The target, a probable deoxyuridine 5'-triphosphate nucleotidohydrolase from Aeropyrum: MFLSGRDLVLLGVVKGHSNGAIQPAGVDLSVGEIESLADAGFLGEEDKIMPKGDRIQCEYGVCELEPGAYRLRFNEVVSIPPGHVGFCFPRSSLLRMGCYLGCAVWDPGYTGRGQAMLLVANPHGLRLEMGSRIAQLVVARVEGPLTSLYKGDYQGEGL

The starting design, a 65-residue minibinder: SSFEEEVARIQEAQNNVFLILEAIFSGDDGLDEAIDEINRQLEGVDPQIAEIIKDQLEAVLELRQ

The site was a largely hydrophobic surface of target strands carrying Phe87, Phe89 and Tyr100, bordered by a loop at Ala121 to Pro123 and a helix bearing Leu95 and Arg96. The binder met it mainly with its first helix (contacts from Phe3 to Phe25) and its third (Gln48 to Leu63). All structures and binding outcomes here were computed, and none was measured.

For the first mutant, Gln14Phe + Gln48Val, the prediction was greatly impaired binding. Binder Gln14 had hydrogen-bonded to the backbone of target Cys88 and, through its own backbone, to target Tyr100. Phenylalanine lay against target Phe89, Pro90 and Tyr100 but made neither bond, while binder Val48 kept little of the contact with target Ala25. The added packing apparently did not cover these losses.

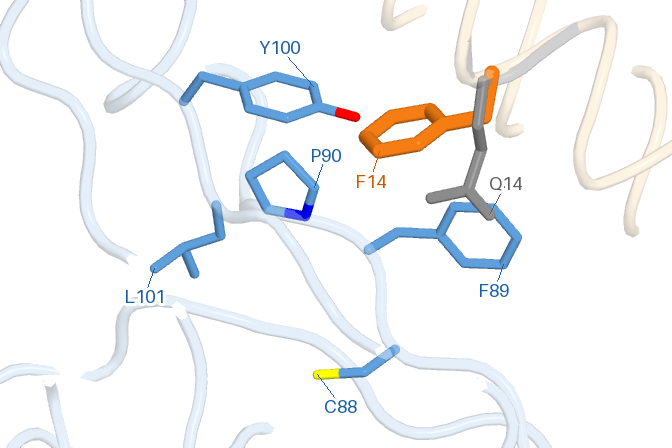
Gln14Phe beside target Cys88, Phe89, Pro90 and Tyr100, with the old side chain gray, the new one orange and target residues blue. The close-ups each come from a single predicted structure, whose polar contacts are dashed; a bond that most other predictions lack is treated as absent in the text.

With Val17Ile + Gln56Ser, the modelled result was an improvement in binding. Binder position 17 only grazed target Tyr100 before and after. Serine gave up Gln56's hydrogen bond to the target Pro90 backbone and most of its packing, but binder Leu21 now reached target Ala121, and binder Leu63 target Gly98. A smaller residue at 56 may have let the helices settle, though neither mutation was tested alone. Both were carried forward.

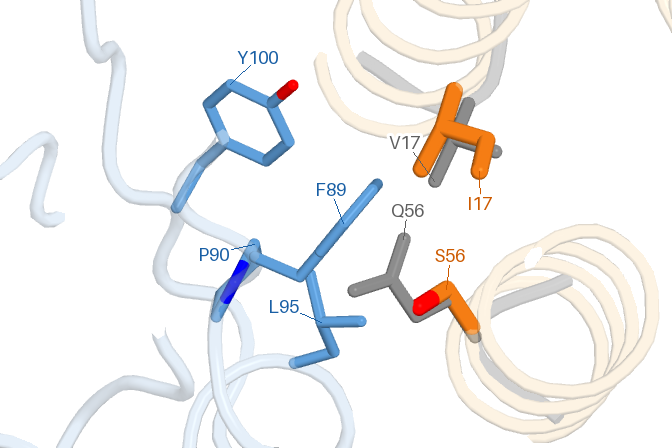
Gln56Ser and Val17Ile with target Phe89, Pro90, Leu95 and Tyr100.

With Gln14Leu + Glu62Leu in place, the binder was predicted to bind far worse than the best design so far. It could not be placed reliably on the target, so its new contacts were unknown. Leucine could reproduce neither Gln14's side-chain hydrogen bond to target Cys88 nor Glu62's salt bridge with target Arg96.

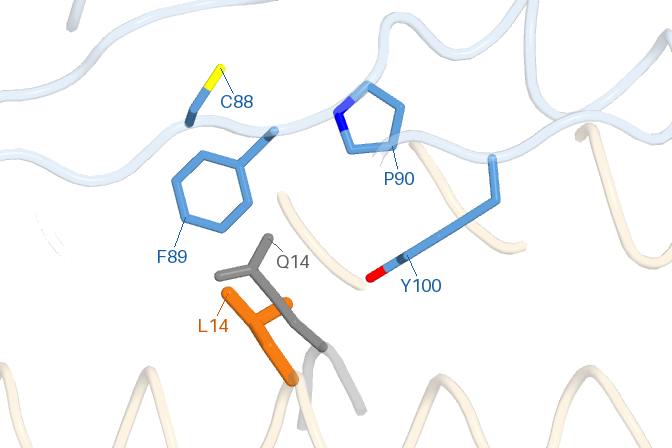
Gln14Leu laid onto the earlier design's pose, near target Cys88, Phe89 and Tyr100.

Carrying Asn15Arg + Phe25Thr, the binder was expected to attach less firmly. Its Phe25 ring had covered target Gly98, Ala121, Asn122 and Pro123, whereas threonine reached only Ala121. Binder Leu21 also lost target Cys99 and Ala121. Arginine found no lasting partner where Asn15 had brushed target Tyr100.

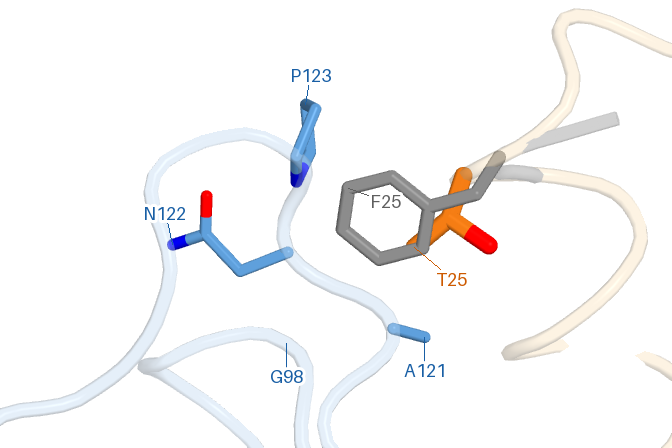
Phe25Thr with target Gly98, Ala121, Asn122 and Pro123.

Phe3Tyr + Glu62Asp was predicted to be about neutral for binding, and was not kept. Tyrosine retained Phe3's contact with target Val142 but not Val85 or Ala140, and binder Gln48 left target Ala25. The shorter aspartate still formed the salt bridge with target Arg96, suggesting that this pairing tolerated some change in reach.

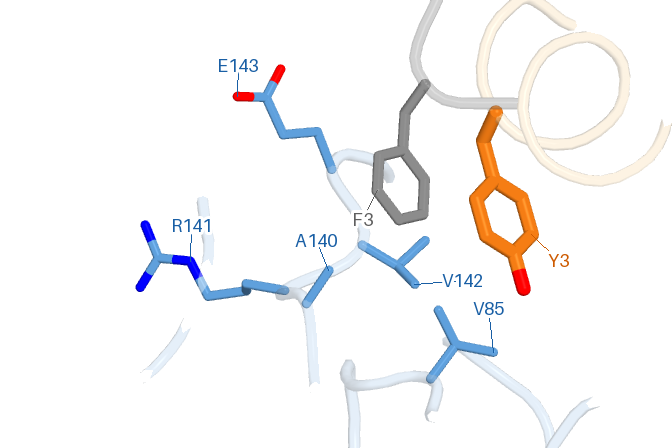
Phe3Tyr beside target Val85, Ala140 and Val142.

The affinity of Ile10Lys + Gln48Phe was estimated to be far lower than that of the best design so far. No dependable model of the complex emerged. Binder Ile10 had rested against target Phe87 and Phe89, where burying a charge would probably be costly, although the bulky ring at binder position 48 could also have contributed.

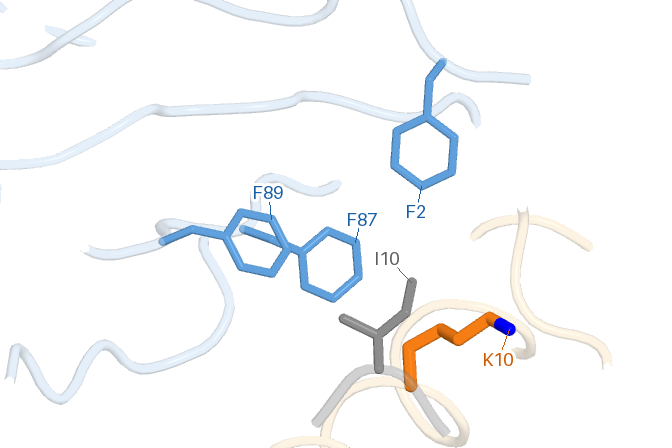
Ile10Lys laid onto the earlier design's pose, near target Phe2, Phe87 and Phe89.

Modelling of Phe18Leu + Phe25Lys indicated impaired binding. Leucine kept Phe18's contact with target Tyr100 but lost target Leu119. Lysine merely skimmed target Ala121, on the loop that Phe25 had covered, and binder Leu21 lost target Cys99. A flexible, charged chain seemed a poor substitute for the flat ring.

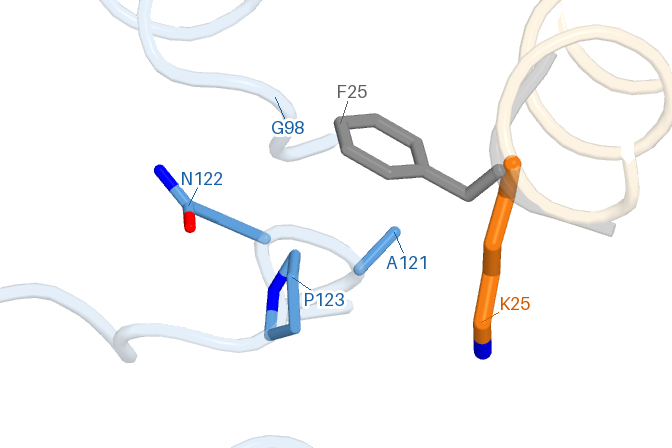
Phe25Lys with target Gly98 and Ala121 to Pro123.

Taking on Val7Trp + Phe18Met brought a predicted loss of binding. Tryptophan kept valine's contact with target Phe87 and added target Val105, while methionine held target Tyr100 without reaching Leu119. These contacts did not clearly explain the decline.

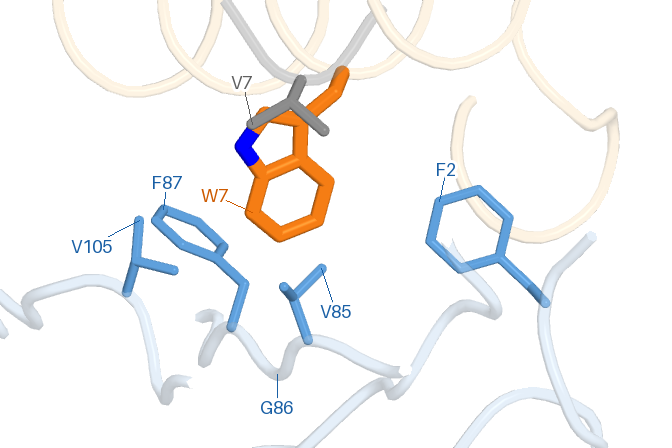
Val7Trp among target Phe2, Val85, Phe87 and Val105.

With Asn15Asp + Ile52Val in place, the binder was computed to bind worse. Aspartate lost Asn15's faint contact with target Tyr100, and valine, though smaller than isoleucine, still met target Phe89. Farther off, binder Leu21 lost target Cys99 and binder Leu63 lost target Gly98, perhaps reflecting a shift in how the helices sat.

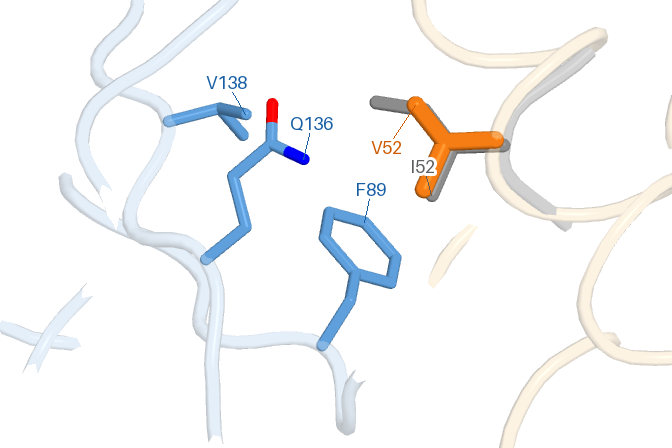
Ile52Val beside target Phe89, Gln136 and Val138.

Carrying Phe3Tyr + Leu21Lys, the binder was expected to attach far less firmly, and its position on the target was uncertain. Binder Leu21 had nestled among target Gly98, Cys99, Tyr100 and Ala121. Since Phe3Tyr had been tolerated in an earlier pairing, a charge in this snug spot was the likelier cause.

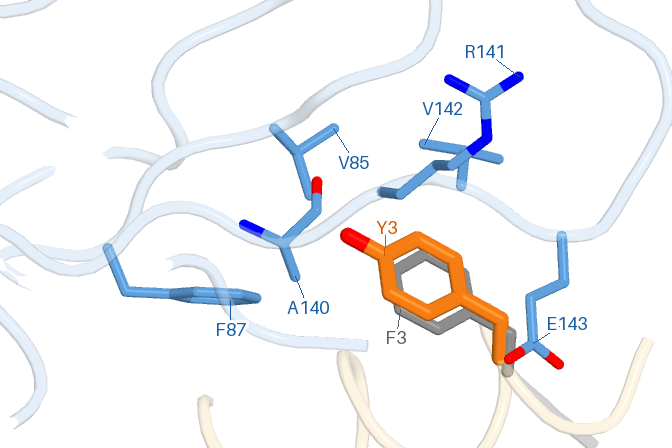
Phe3Tyr laid onto the earlier design's pose, near target Val85, Phe87, Ala140 and Val142.

Glu22Tyr + Ala59Gln was predicted to be strongly detrimental. Tyrosine, like glutamate, hardly reached target Leu119. Glutamine kept alanine's contacts with target Ser92, Leu95 and Arg96 and hydrogen-bonded to that arginine, but binder Glu62 lost its salt bridge there. The first helix gained packing against target Tyr100 and Met117, while the third lost target Ala25 and Val138. The larger residue at 59 may have displaced the third helix.

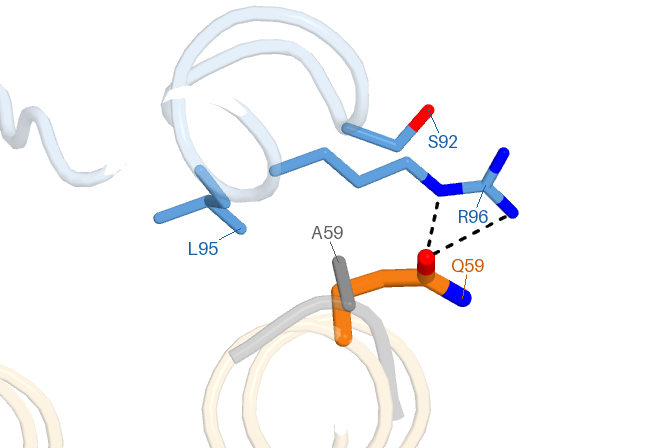
Ala59Gln with target Ser92, Leu95 and Arg96.

The estimated affinity of Phe25Ala + Ser56Asn was lower than that of the best design so far. Asparagine made closer contact with target Leu95 than serine had, but alanine was too short to replace the ring against the target loop. Binder Leu21 also lost target Cys99 and Ala121.

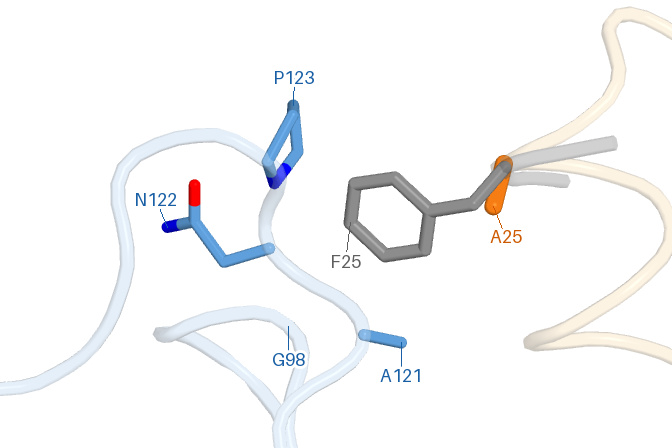
Phe25Ala facing target Gly98, Ala121, Asn122 and Pro123.

For Gln14Phe + Asn15Leu, the prediction was impaired binding. Binder Phe14 met target Phe89 and Pro90 and kept the backbone hydrogen bond to target Tyr100, but the bond to target Cys88 was gone. Binder Leu15 made no stable contact. Binder Ile10 traded target Phe87 for Phe2, and binder Gln11 lost target Val105, suggesting that the first helix had shifted.

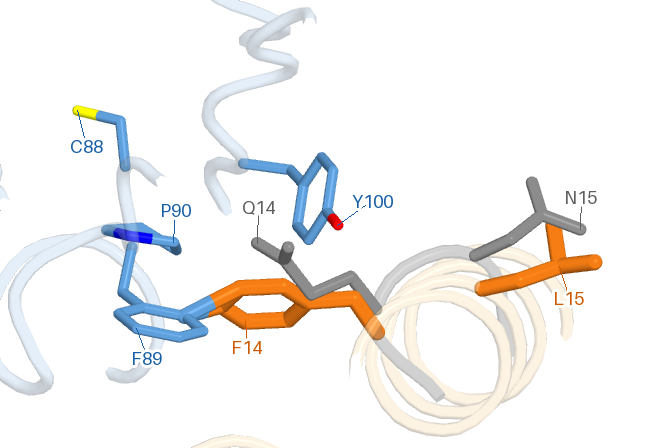
Gln14Phe and Asn15Leu with target Cys88, Phe89, Pro90 and Tyr100.

With Gln14Tyr + Phe25Leu, the modelled result was a large loss of binding. Tyrosine lay against target Phe89, Pro90 and Tyr100 and exchanged glutamine's hydrogen bonds for bonding to the target Leu101 backbone. Leucine, though hydrophobic, retained only target Ala121 from Phe25's patch. Binder Gln11 and Leu21 lost contacts too, so the disruption ran along the helix.

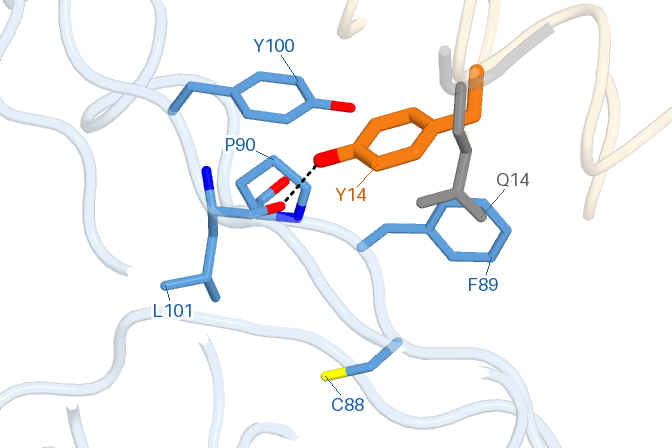
Gln14Tyr among target Cys88, Phe89, Pro90, Tyr100 and Leu101.

With Ile53Met + Ser56Asp in place, the binder was predicted to bind worse. Methionine preserved the contact with target Phe89, and aspartate pressed closer to target Leu95 than serine had, while binder Leu21 lost target Cys99 and Ala121. A carboxylate against a nonpolar side chain may have been unfavorable, but its effect was not isolated.

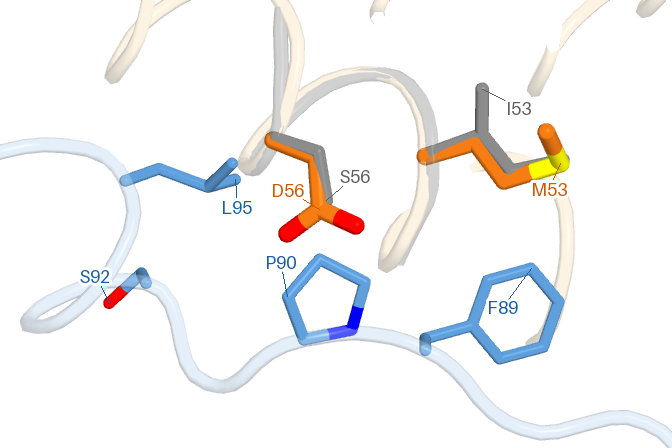
Ser56Asp and Ile53Met with target Phe89, Pro90, Ser92 and Leu95.

Carrying Phe18Met + Glu22Ile, the binder was expected to attach more firmly. Methionine again held target Tyr100 and released target Leu119, but isoleucine now covered that leucine, which glutamate had only grazed. Binder Leu63 lost target Gly98. Since Phe18Met had fared worse alongside Val7Trp, the hydrophobic contact from position 22 plausibly helped, although it was never tested alone. Both mutations joined the best design so far.

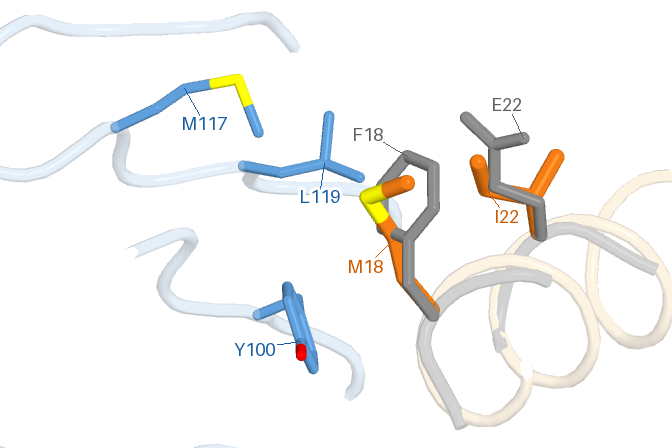
Phe18Met and Glu22Ile beside target Tyr100, Met117 and Leu119.

Relative to that design, Gln14Asn + Leu21Gln was predicted to be strongly detrimental. Asparagine kept the contacts with target Phe89 and Tyr100 but, one methylene shorter, missed target Cys88. Binder Gln21 hydrogen-bonded to the backbone of target Leu95 and Cys99 yet gave up leucine's packing against target Tyr100 and Ala121. Binder Leu63 also lost target Arg96. The new bonds may not have repaid the cost of removing an amide from water.

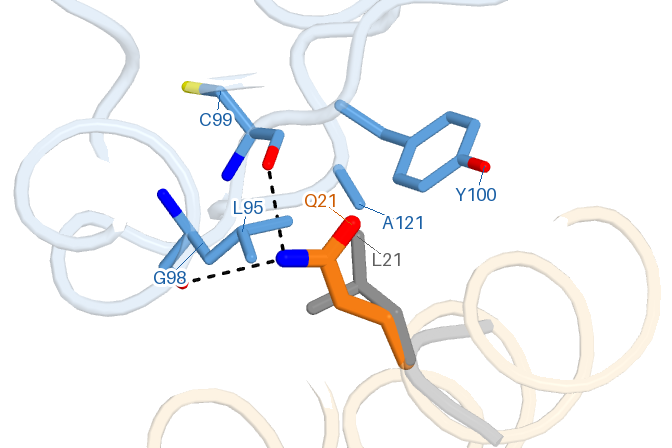
Leu21Gln among target Leu95, Gly98, Cys99, Tyr100 and Ala121.

The affinity of Ile49Val + Ile53Ser was estimated to be lower than that of the best design so far. Valine kept target Phe2 and Phe89 but no longer reached Val138, and serine scarcely met target Phe89, where Ile53 had packed. Both mutations thinned the third helix's hydrophobic face, a likely reason for the decline.

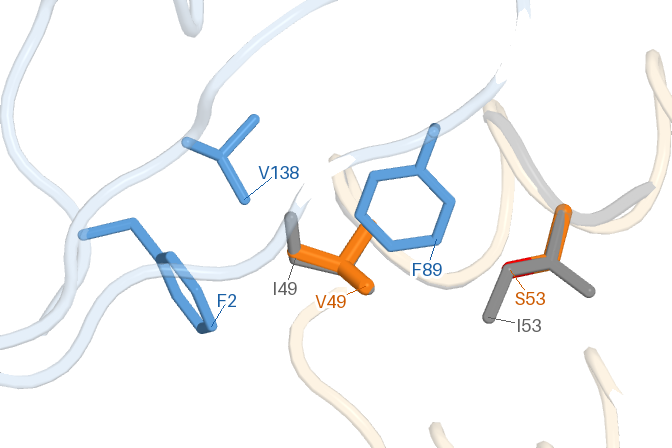
Ile49Val and Ile53Ser with target Phe2, Phe89 and Val138.

The best design overall carried Val17Ile + Phe18Met + Glu22Ile + Gln56Ser and was predicted to bind far better than the start, with a confidently modelled interface.

Its sequence: SSFEEEVARIQEAQNNIMLILIAIFSGDDGLDEAIDEINRQLEGVDPQIAEIIKDSLEAVLELRQ

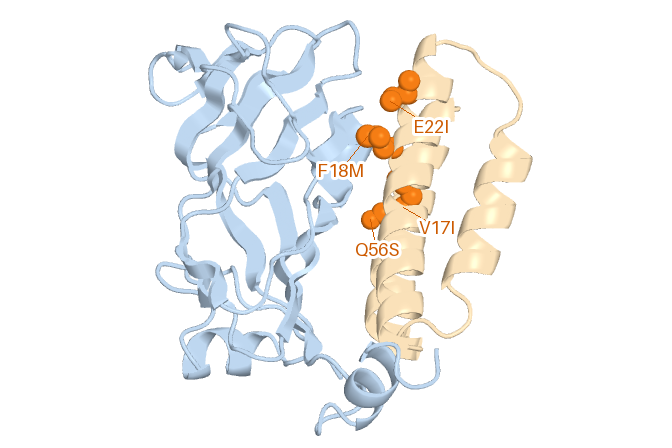
The whole final complex, with the target pale blue, the binder pale orange and the side chains that differ from the start as orange spheres.

The predictions favored a broad hydrophobic binder face with well-placed polar groups. On the first helix, that meant Ile10 against target Phe87 and Phe89, Gln14 reaching the target Cys88 backbone, Leu21 against target Gly98 to Tyr100, and the Phe25 ring over target Ala121 to Pro123. Binder Met18 and Ile22 were favored together, covering target Tyr100 and Leu119. On the third helix, the preference was for isoleucines at 49, 52 and 53 around target Phe89, small residues at 56 (serine, introduced with Ile17) and 59 (alanine), and an acidic residue at 62 for target Arg96.

The predictions disfavored mutants that replaced binder Gln14 or Phe25, put lysine at 10, put a charged or polar residue at 21, enlarged 7, 56 or 59, or trimmed the third helix's isoleucines. Because every mutation came paired with another, these preferences remained inferences. Extra bulk or a new hydrogen bond generally did not help when established contacts were lost along with it.